Student: Which surface of the target does this binder cover?

Tutor: A largely hydrophobic face of strands, with its bordering loops, on a head decoration protein from Mesorhizobium. All structures and binding effects here are computed predictions, so they may be mistaken.

Student: The target's sequence is: MTDFVRTFRPNGDDGERVPLDQVGLLATPQIEVVSATAYALTKDHHGKILDFTAASAVTLTVPAGLPSDFICGISQGGAGQVTLTASGVTIGEPDDQLSTAAQFVLLTLMAFSADIFRLYGRTA

The starting minibinder, with three helices, is: SVEVLFNQFFFQFAMASFGKSAEEVREDYQERMDDLMEYFAEEEKENPSIRKEVESAQEEMDAMFEQFMRDLAS

The two are predicted to dock like this:
């Protein structure tokens, strides 16, 4: 059976399981904690989950020039809603919603070709 | 929570989809979903109240998966 790992957050695990899943989470993603309210993706974020902890609204810029196979997770860890802003790129979402819907939401941003992305998850 | 685990499930699935055919991607999704549902079936033995939440989350995830497959085909 596949176990899932959920990080971290304050004293570790208030009601969430922290198991390893050797099949489904083989390369447990590196989690980068971000306390800023303005941040920009770089190629080094590929394969990571960014956990935004700010209490105020967060703007995450998606710039041109990221790898054509780029993928990252965007987690709202704090009270501040995270909104993705395209800078020279296209971000597709069925309802044109580019913000996290609630605290603890994890969105997936995935490049489908150069500078063309899709956003999946519970958006608002 | 149930929602958190389903969101992590999708992220891991999407990462694993690179370089696979549409048939391989669909098989991988189903295998991973079967494993996740088996995990939740064990959790339901000790907390039956999560059953409806799990069923709803699965339906939403299946819909998002089908959108993902449409995006891959476009």
């Amino acid at each position: 059976m596949t176990d899932f790992v959920r990080t971290f957050r304050p004293n570790g695990d208030d009601g969430e399981r922290v198991p390893l899943d050797q099949v489904g989470l083989l390369a447990t993603p590196q989690i980068e904690v971000v306390s800023a309210t303005a941040y920009a993706l770089t190629k080094d974020h590929h394969g990571k989950i960014l956990d935004f902890t700010a209490a105020s609204a967060v703007t995450l810029t998606v710039p041109a020039g990221l790898p054509s196979d780029f993928i990252c997770g965007i987690s709202q860890g704090g009270a501040g809603q995270v909104t993705l802003t395209a800078s020279g790129v296209t971000i597709g979402e069925p309802d044109d919603q580019l913000s996290t819907a609630a605290q603890f939401v994890l969105l997936t941003l995935m490049a489908f070709s150069a500078d063309i992305f899709r956003l999946y998850g519970r958006t608002a | 929570s149930v929602e958190v685990l389903f969101n992590q499930f999708f992220f891991q699935f999407a990462m694993a989809s690179f370089g696979k055919s549409a048939e391989e991607v669909r098989e991988d999704y189903q295998e991973r979903m079967d494993d996740l549902m088996e995990y939740f079936a064990e959790e339901e033995k000790e907390n039956p109240s999560i059953r409806k939440e799990v069923e709803s989350a699965q339906e939403e995830m299946d819909a998002m998966f089908e959108q993902f497959m449409r995006d891959l085909a476009s």

What happens on changing binder Glu3 to Tyr, where helix 1 forms a salt bridge with target Arg122?

Tutor: The predicted effect is neutral, so the parent, our best design so far, stays. Tyr3 hydrogen-bonds to that arginine, and the pose shifts to give binder Glu60 the salt bridge, perhaps compensating.

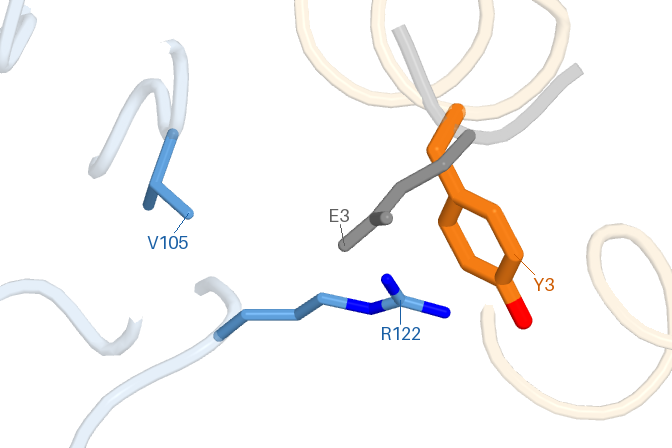
Glu3 to Tyr near target Val105 and Arg122, with the old side chain gray, the new orange and the target blue. In every panel, a dashed line is a polar contact in that particular model; the description keeps to bonds found in a majority of the models.

Student: And Phe9 to Ile, Phe18 to His, Glu38 to Arg and Leu72 to Glu? Loop residue Phe18 rests on target Asp69, Ile71 and Met110, and helix 3's Leu72 on target Phe112.

Tutor: This step has a negative predicted effect. The pose shifts, His18 lacks the methionine contact, and binder Phe68 leaves target Phe112, suggesting poorer hydrophobic coverage.

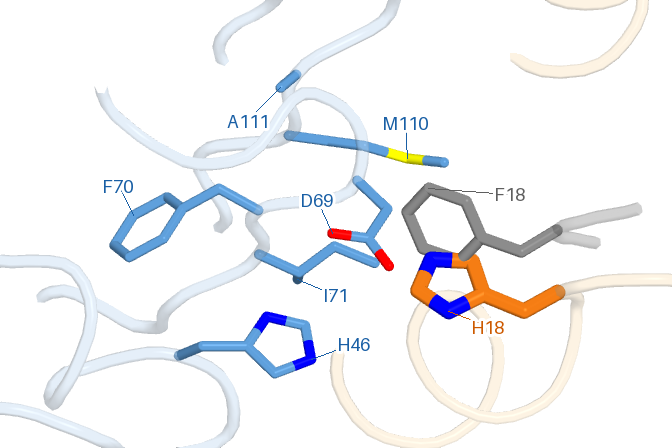
Phe18 to His beside target Asp69, Ile71 and Met110.

Student: What about Phe11 to Trp, Leu36 to Tyr, Met64 to Lys and Asp71 to Glu? Phe11 sits against target Ile49, Cys72 and Gly73; binder Met64 and Asp71 meet target Tyr120.

Tutor: The predicted effect is strongly negative. No reliable pose emerges. Tryptophan may be too bulky, but the other replacements could be responsible.

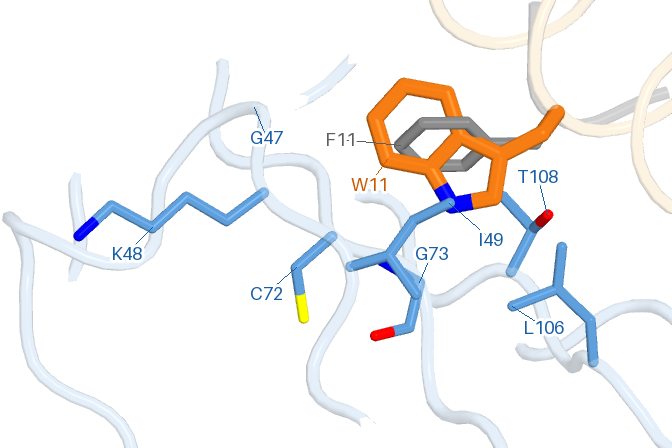
Phe11 to Trp, overlaid on the parent's pose, near target Ile49 and Gly73.

Student: Binder Gln8, in helix 1, only grazes target Leu106. What does Gln8 to Leu do?

Tutor: Its predicted effect is strongly positive, and this becomes the parent. Leucine nestles against target Phe4, Pro29 and Leu106, probably burying a greasy patch that suits polar glutamine poorly.

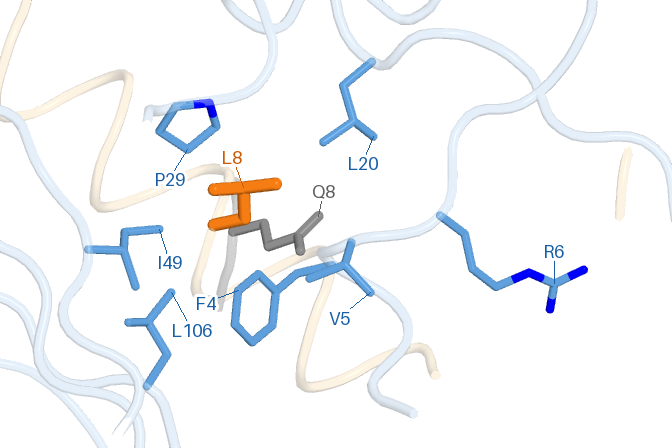
Gln8 to Leu among target Phe4, Pro29 and Leu106.

Student: And Leu72 to Gln, where the binder leans on target Phe112?

Tutor: The prediction is negative. Glutamine only brushes target Met110 and Phe112, so the likely cost is lost nonpolar packing.

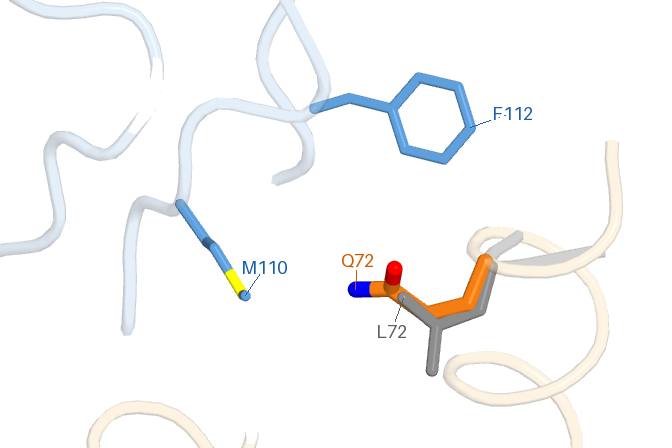
Leu72 to Gln beside target Met110 and Phe112.

Student: Take Gln12 to Asp, Asp35 to Ser, Glu46 to Asp and Asp71 to Ser. Gln12 hydrogen-bonds to target Ala27's backbone, while binder Asp71 links to target Arg118 and Tyr120.

Tutor: Together they have a large negative predicted effect. Ser71 hydrogen-bonds to the arginine, but the salt bridge and the bond to tyrosine disappear. Binder Asp12 bonds to target Leu26's backbone instead, and binder Phe11 loses target Pro29. Any of these might contribute.

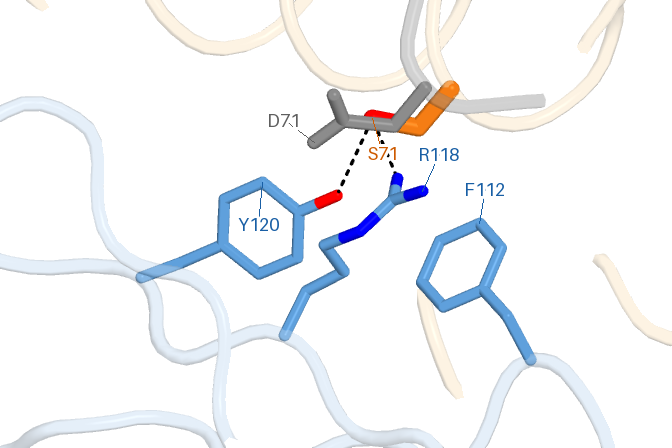
Asp71 to Ser near target Phe112, Arg118 and Tyr120.

Student: How about Ser1 to Thr, Asn7 to Tyr, Ala14 to Val and Leu72 to Met? Asn7 contacts target Leu106, and binder Ala14 skims target Ile71, Thr108 and Met110.

Tutor: The modelled effect is strongly negative. Valine packs more closely, but Tyr7 turns to target Gly121 and Arg122, and binder Phe68 loses target Phe112. Added bulk may disturb how the helices sit.

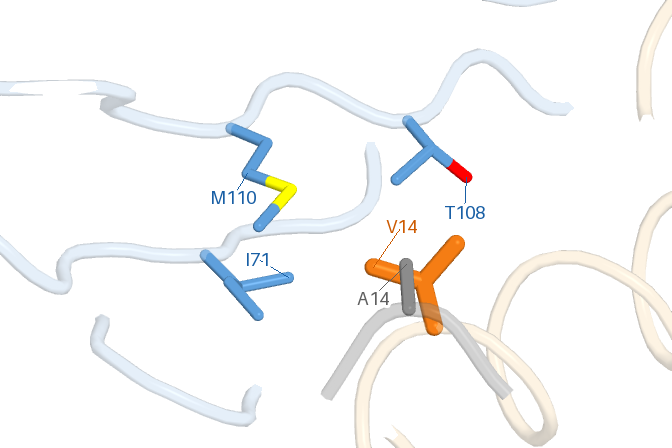
Ala14 to Val facing target Ile71, Thr108 and Met110.

Student: What follows from Leu8 to Thr, Phe11 to Met, Met15 to Ile and Glu46 to Asp? The first three cover a patch including target Pro29, Gly47 and Ile71.

Tutor: A large negative effect is predicted. Thr8 hardly reaches the target, Met11 loses target Ile71, and binder Ile15 loses target Gly47. Packing along helix 1 seems to thin out.

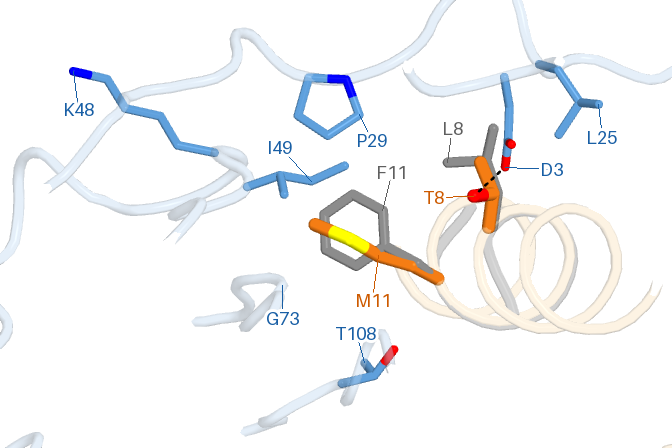
Phe11 to Met and Leu8 to Thr near target Pro29, Ile49 and Gly73.

Student: And Phe18 to Gly, Met64 to Ile, Phe68 to Arg and Asp71 to Leu? Between them, these cover target Met110, Phe112, Arg118 and Tyr120.

Tutor: The prediction is strongly negative, with no dependable pose. Putting charge on a hydrophobic patch while removing a salt bridge is a plausible cause.

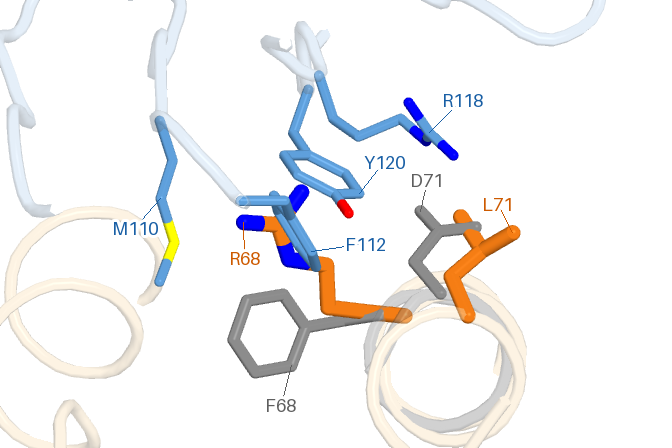
Phe68 to Arg and Asp71 to Leu, overlaid on the parent's pose, near target Phe112 and Arg118.

Student: Consider Val4 to Ala, Phe11 to His, Arg32 to Asp and Phe68 to Tyr. Both phenylalanines press on the target's strands; the others make only glancing contact.

Tutor: That step's predicted effect is strongly negative. The binder's placement becomes uncertain, so contacts cannot explain it, though more polar rings may be costly to bury.

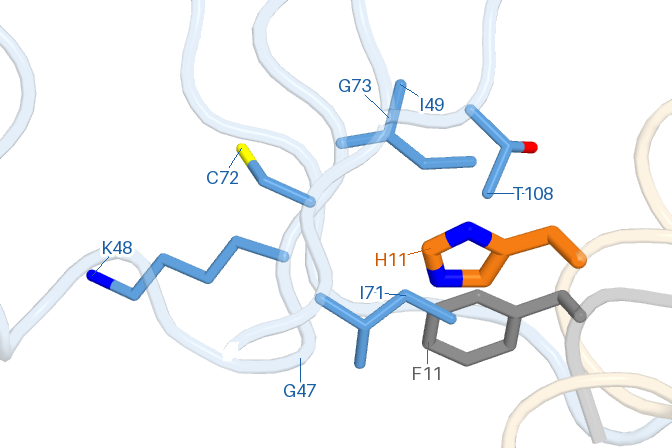
Phe11 to His near target Ile49, Ile71 and Gly73.

Student: What of Val4 to Met, Phe10 to Val, Phe18 to Tyr and Arg32 to Leu? Phe10 lies against target Thr108 and Tyr120.

Tutor: The computed effect is strongly negative here too, without a trustworthy pose. Losing binder Phe10's ring could leave a gap, but that replacement is never tested alone.

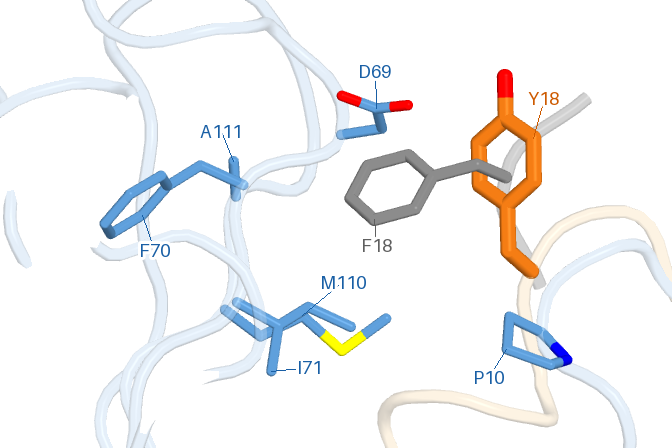
Phe18 to Tyr near target Asp69, Ile71 and Met110.

Student: And Val4 to Ile, Phe9 to Lys, Gln12 to Glu and Phe18 to Thr? The first two scarcely touch the target, while binder Gln12 and Phe18 meet target Leu26 and Ile71, respectively.

Tutor: It comes out negative in the prediction. Ile4 reaches target Phe4, and binder Lys9 hydrogen-bonds to the backbone of target Val23 and Gly24. However, binder Glu12 lacks glutamine's backbone bond and Thr18 loses most of the loop's packing, which may outweigh those gains.

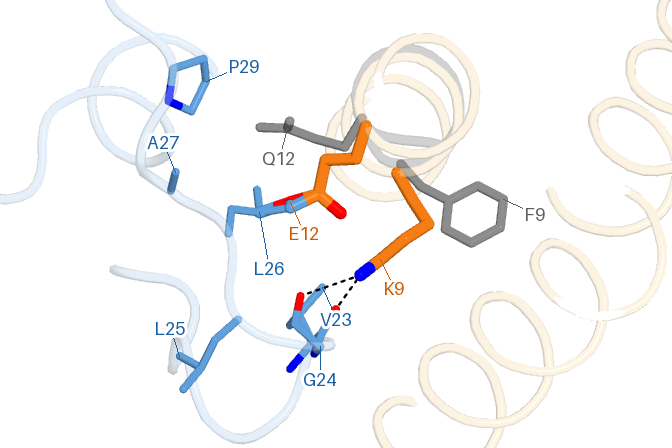
Gln12 to Glu and Phe9 to Lys beside target Val23, Gly24 and Leu26.

Student: Binder Met15 rests on target Gly47 and Ile71. Does Met15 to Arg matter?

Tutor: Essentially no change is predicted, and the parent stays. Arginine keeps both contacts, presumably through its long carbon chain, and adds a hydrogen bond to the glycine's backbone without evident benefit.

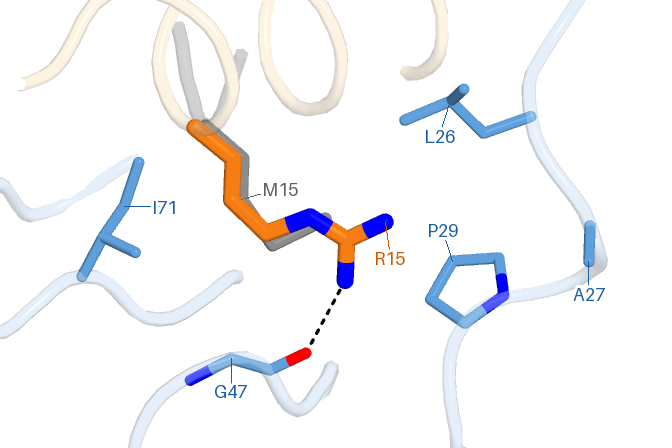
Met15 to Arg near target Gly47 and Ile71.

Student: How do Ala14 to Val, Phe18 to Thr, Arg32 to Trp and Asp35 to Asn fare? The latter two, in helix 2, brush target Gly24 and Val23.

Tutor: Their predicted effect is negative. Val14 gains packing and Trp32 spreads over target Gly24 through Leu26, but binder Thr18 only grazes target Ile71. A short side chain there may again be the weakness.

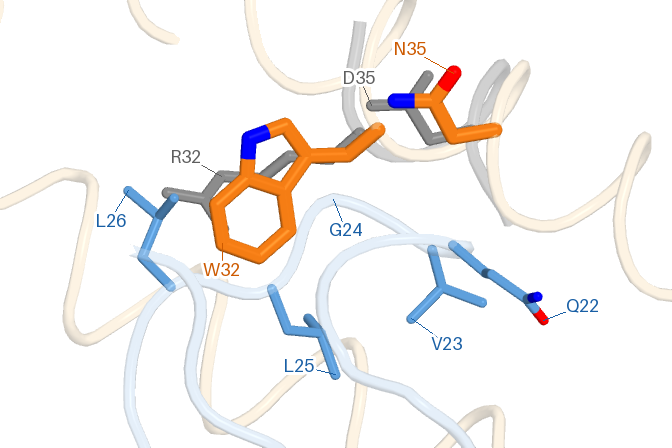
Arg32 to Trp and Asp35 to Asn beside target Val23, Gly24 and Leu25.

Student: What about Glu3 to Arg, Val4 to Met, Asn7 to Ala and Phe18 to Arg? In order, the old residues pair with target Arg122, graze Phe104, touch Leu106, and cover Asp69, Ile71 and Met110.

Tutor: The predicted effect is positive, and all four enter the parent. Met4 packs against target Phe8, Phe104 and Leu106, and binder Ala7 retains its contact. Binder Arg18 preserves the loop's packing while hydrogen-bonding to the backbone of target Asp69 and Ala111. These gains may outweigh repulsion between binder Arg3 and target Arg122, though no single replacement can take the credit.

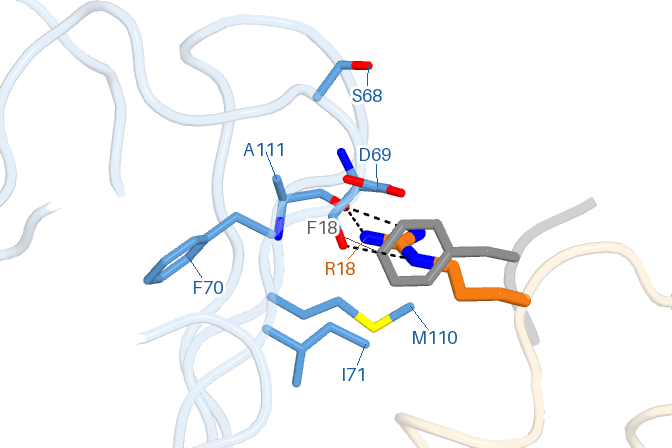
Phe18 to Arg among target Asp69, Ile71, Met110 and Ala111.

Student: And Met64 to Ile, where helix 3 meets target Tyr120 and Gly121?

Tutor: The prediction is neutral, leaving the parent unchanged. Isoleucine keeps both contacts, suggesting either hydrophobic side chain serves.

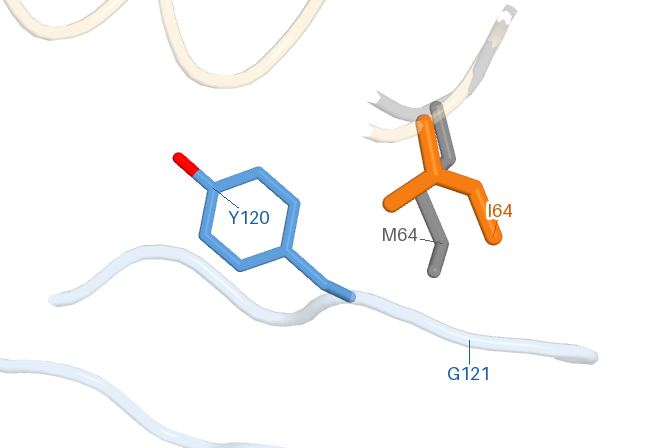
Met64 to Ile beside target Tyr120 and Gly121.

Student: What happens with Met4 to Arg, Phe11 to Ala, Leu36 to Ile and Phe68 to Leu? All but Leu36 cover hydrophobic groups, including target Phe104, Ile49 and Phe112.

Tutor: A strongly negative effect is predicted. Arg4 and Ala11 make only faint contact, and Leu68 misses target Phe112. Binder Met15 and Arg18 also lose contacts, consistent with a broadly loosened interface.

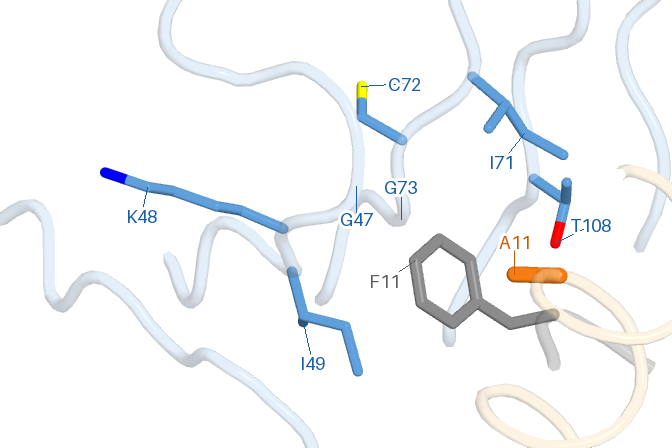
Phe11 to Ala near target Ile49, Ile71 and Thr108.

Student: Which design is best overall?

Tutor: The one carrying Gln8 to Leu together with Glu3 to Arg, Val4 to Met, Asn7 to Ala and Phe18 to Arg. Against the start, the predicted effect is strongly positive, and its interface is modelled with confidence.

Its sequence is: SVRMLFALFFFQFAMASRGKSAEEVREDYQERMDDLMEYFAEEEKENPSIRKEVESAQEEMDAMFEQFMRDLAS

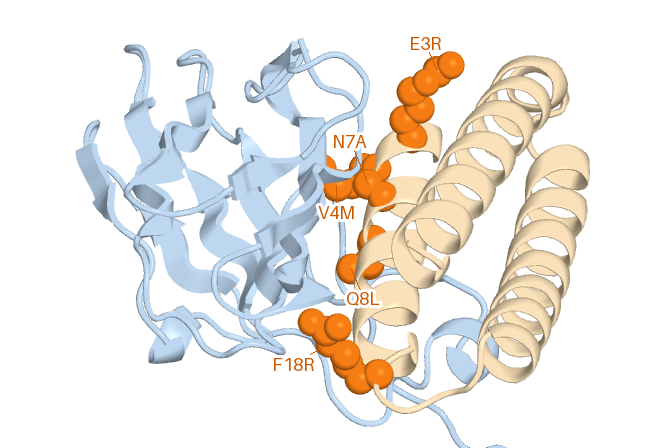
The final complex, with the target pale blue, the binder pale orange and changed side chains as orange spheres.

Student: So what does this target want from a binder?

Tutor: The predictions favor a hydrophobic face on binder helix 1, most clearly leucine at position 8, near target Leu106. Combined replacements also point to keeping binder Met4, Phe10 and Phe11, with a long side chain such as arginine at 18 that both packs and reaches the target's backbone. On helix 3, they favor Phe68 and Leu72 over target Phe112, and binder Asp71 paired with target Arg118.

Binder positions 3, 15 and 64 tolerate some variety. The predictions argue against polar residues at 8 and 72 and, less directly, against replacing the phenylalanines at 10, 11 and 68, shortening 18 or enlarging 14.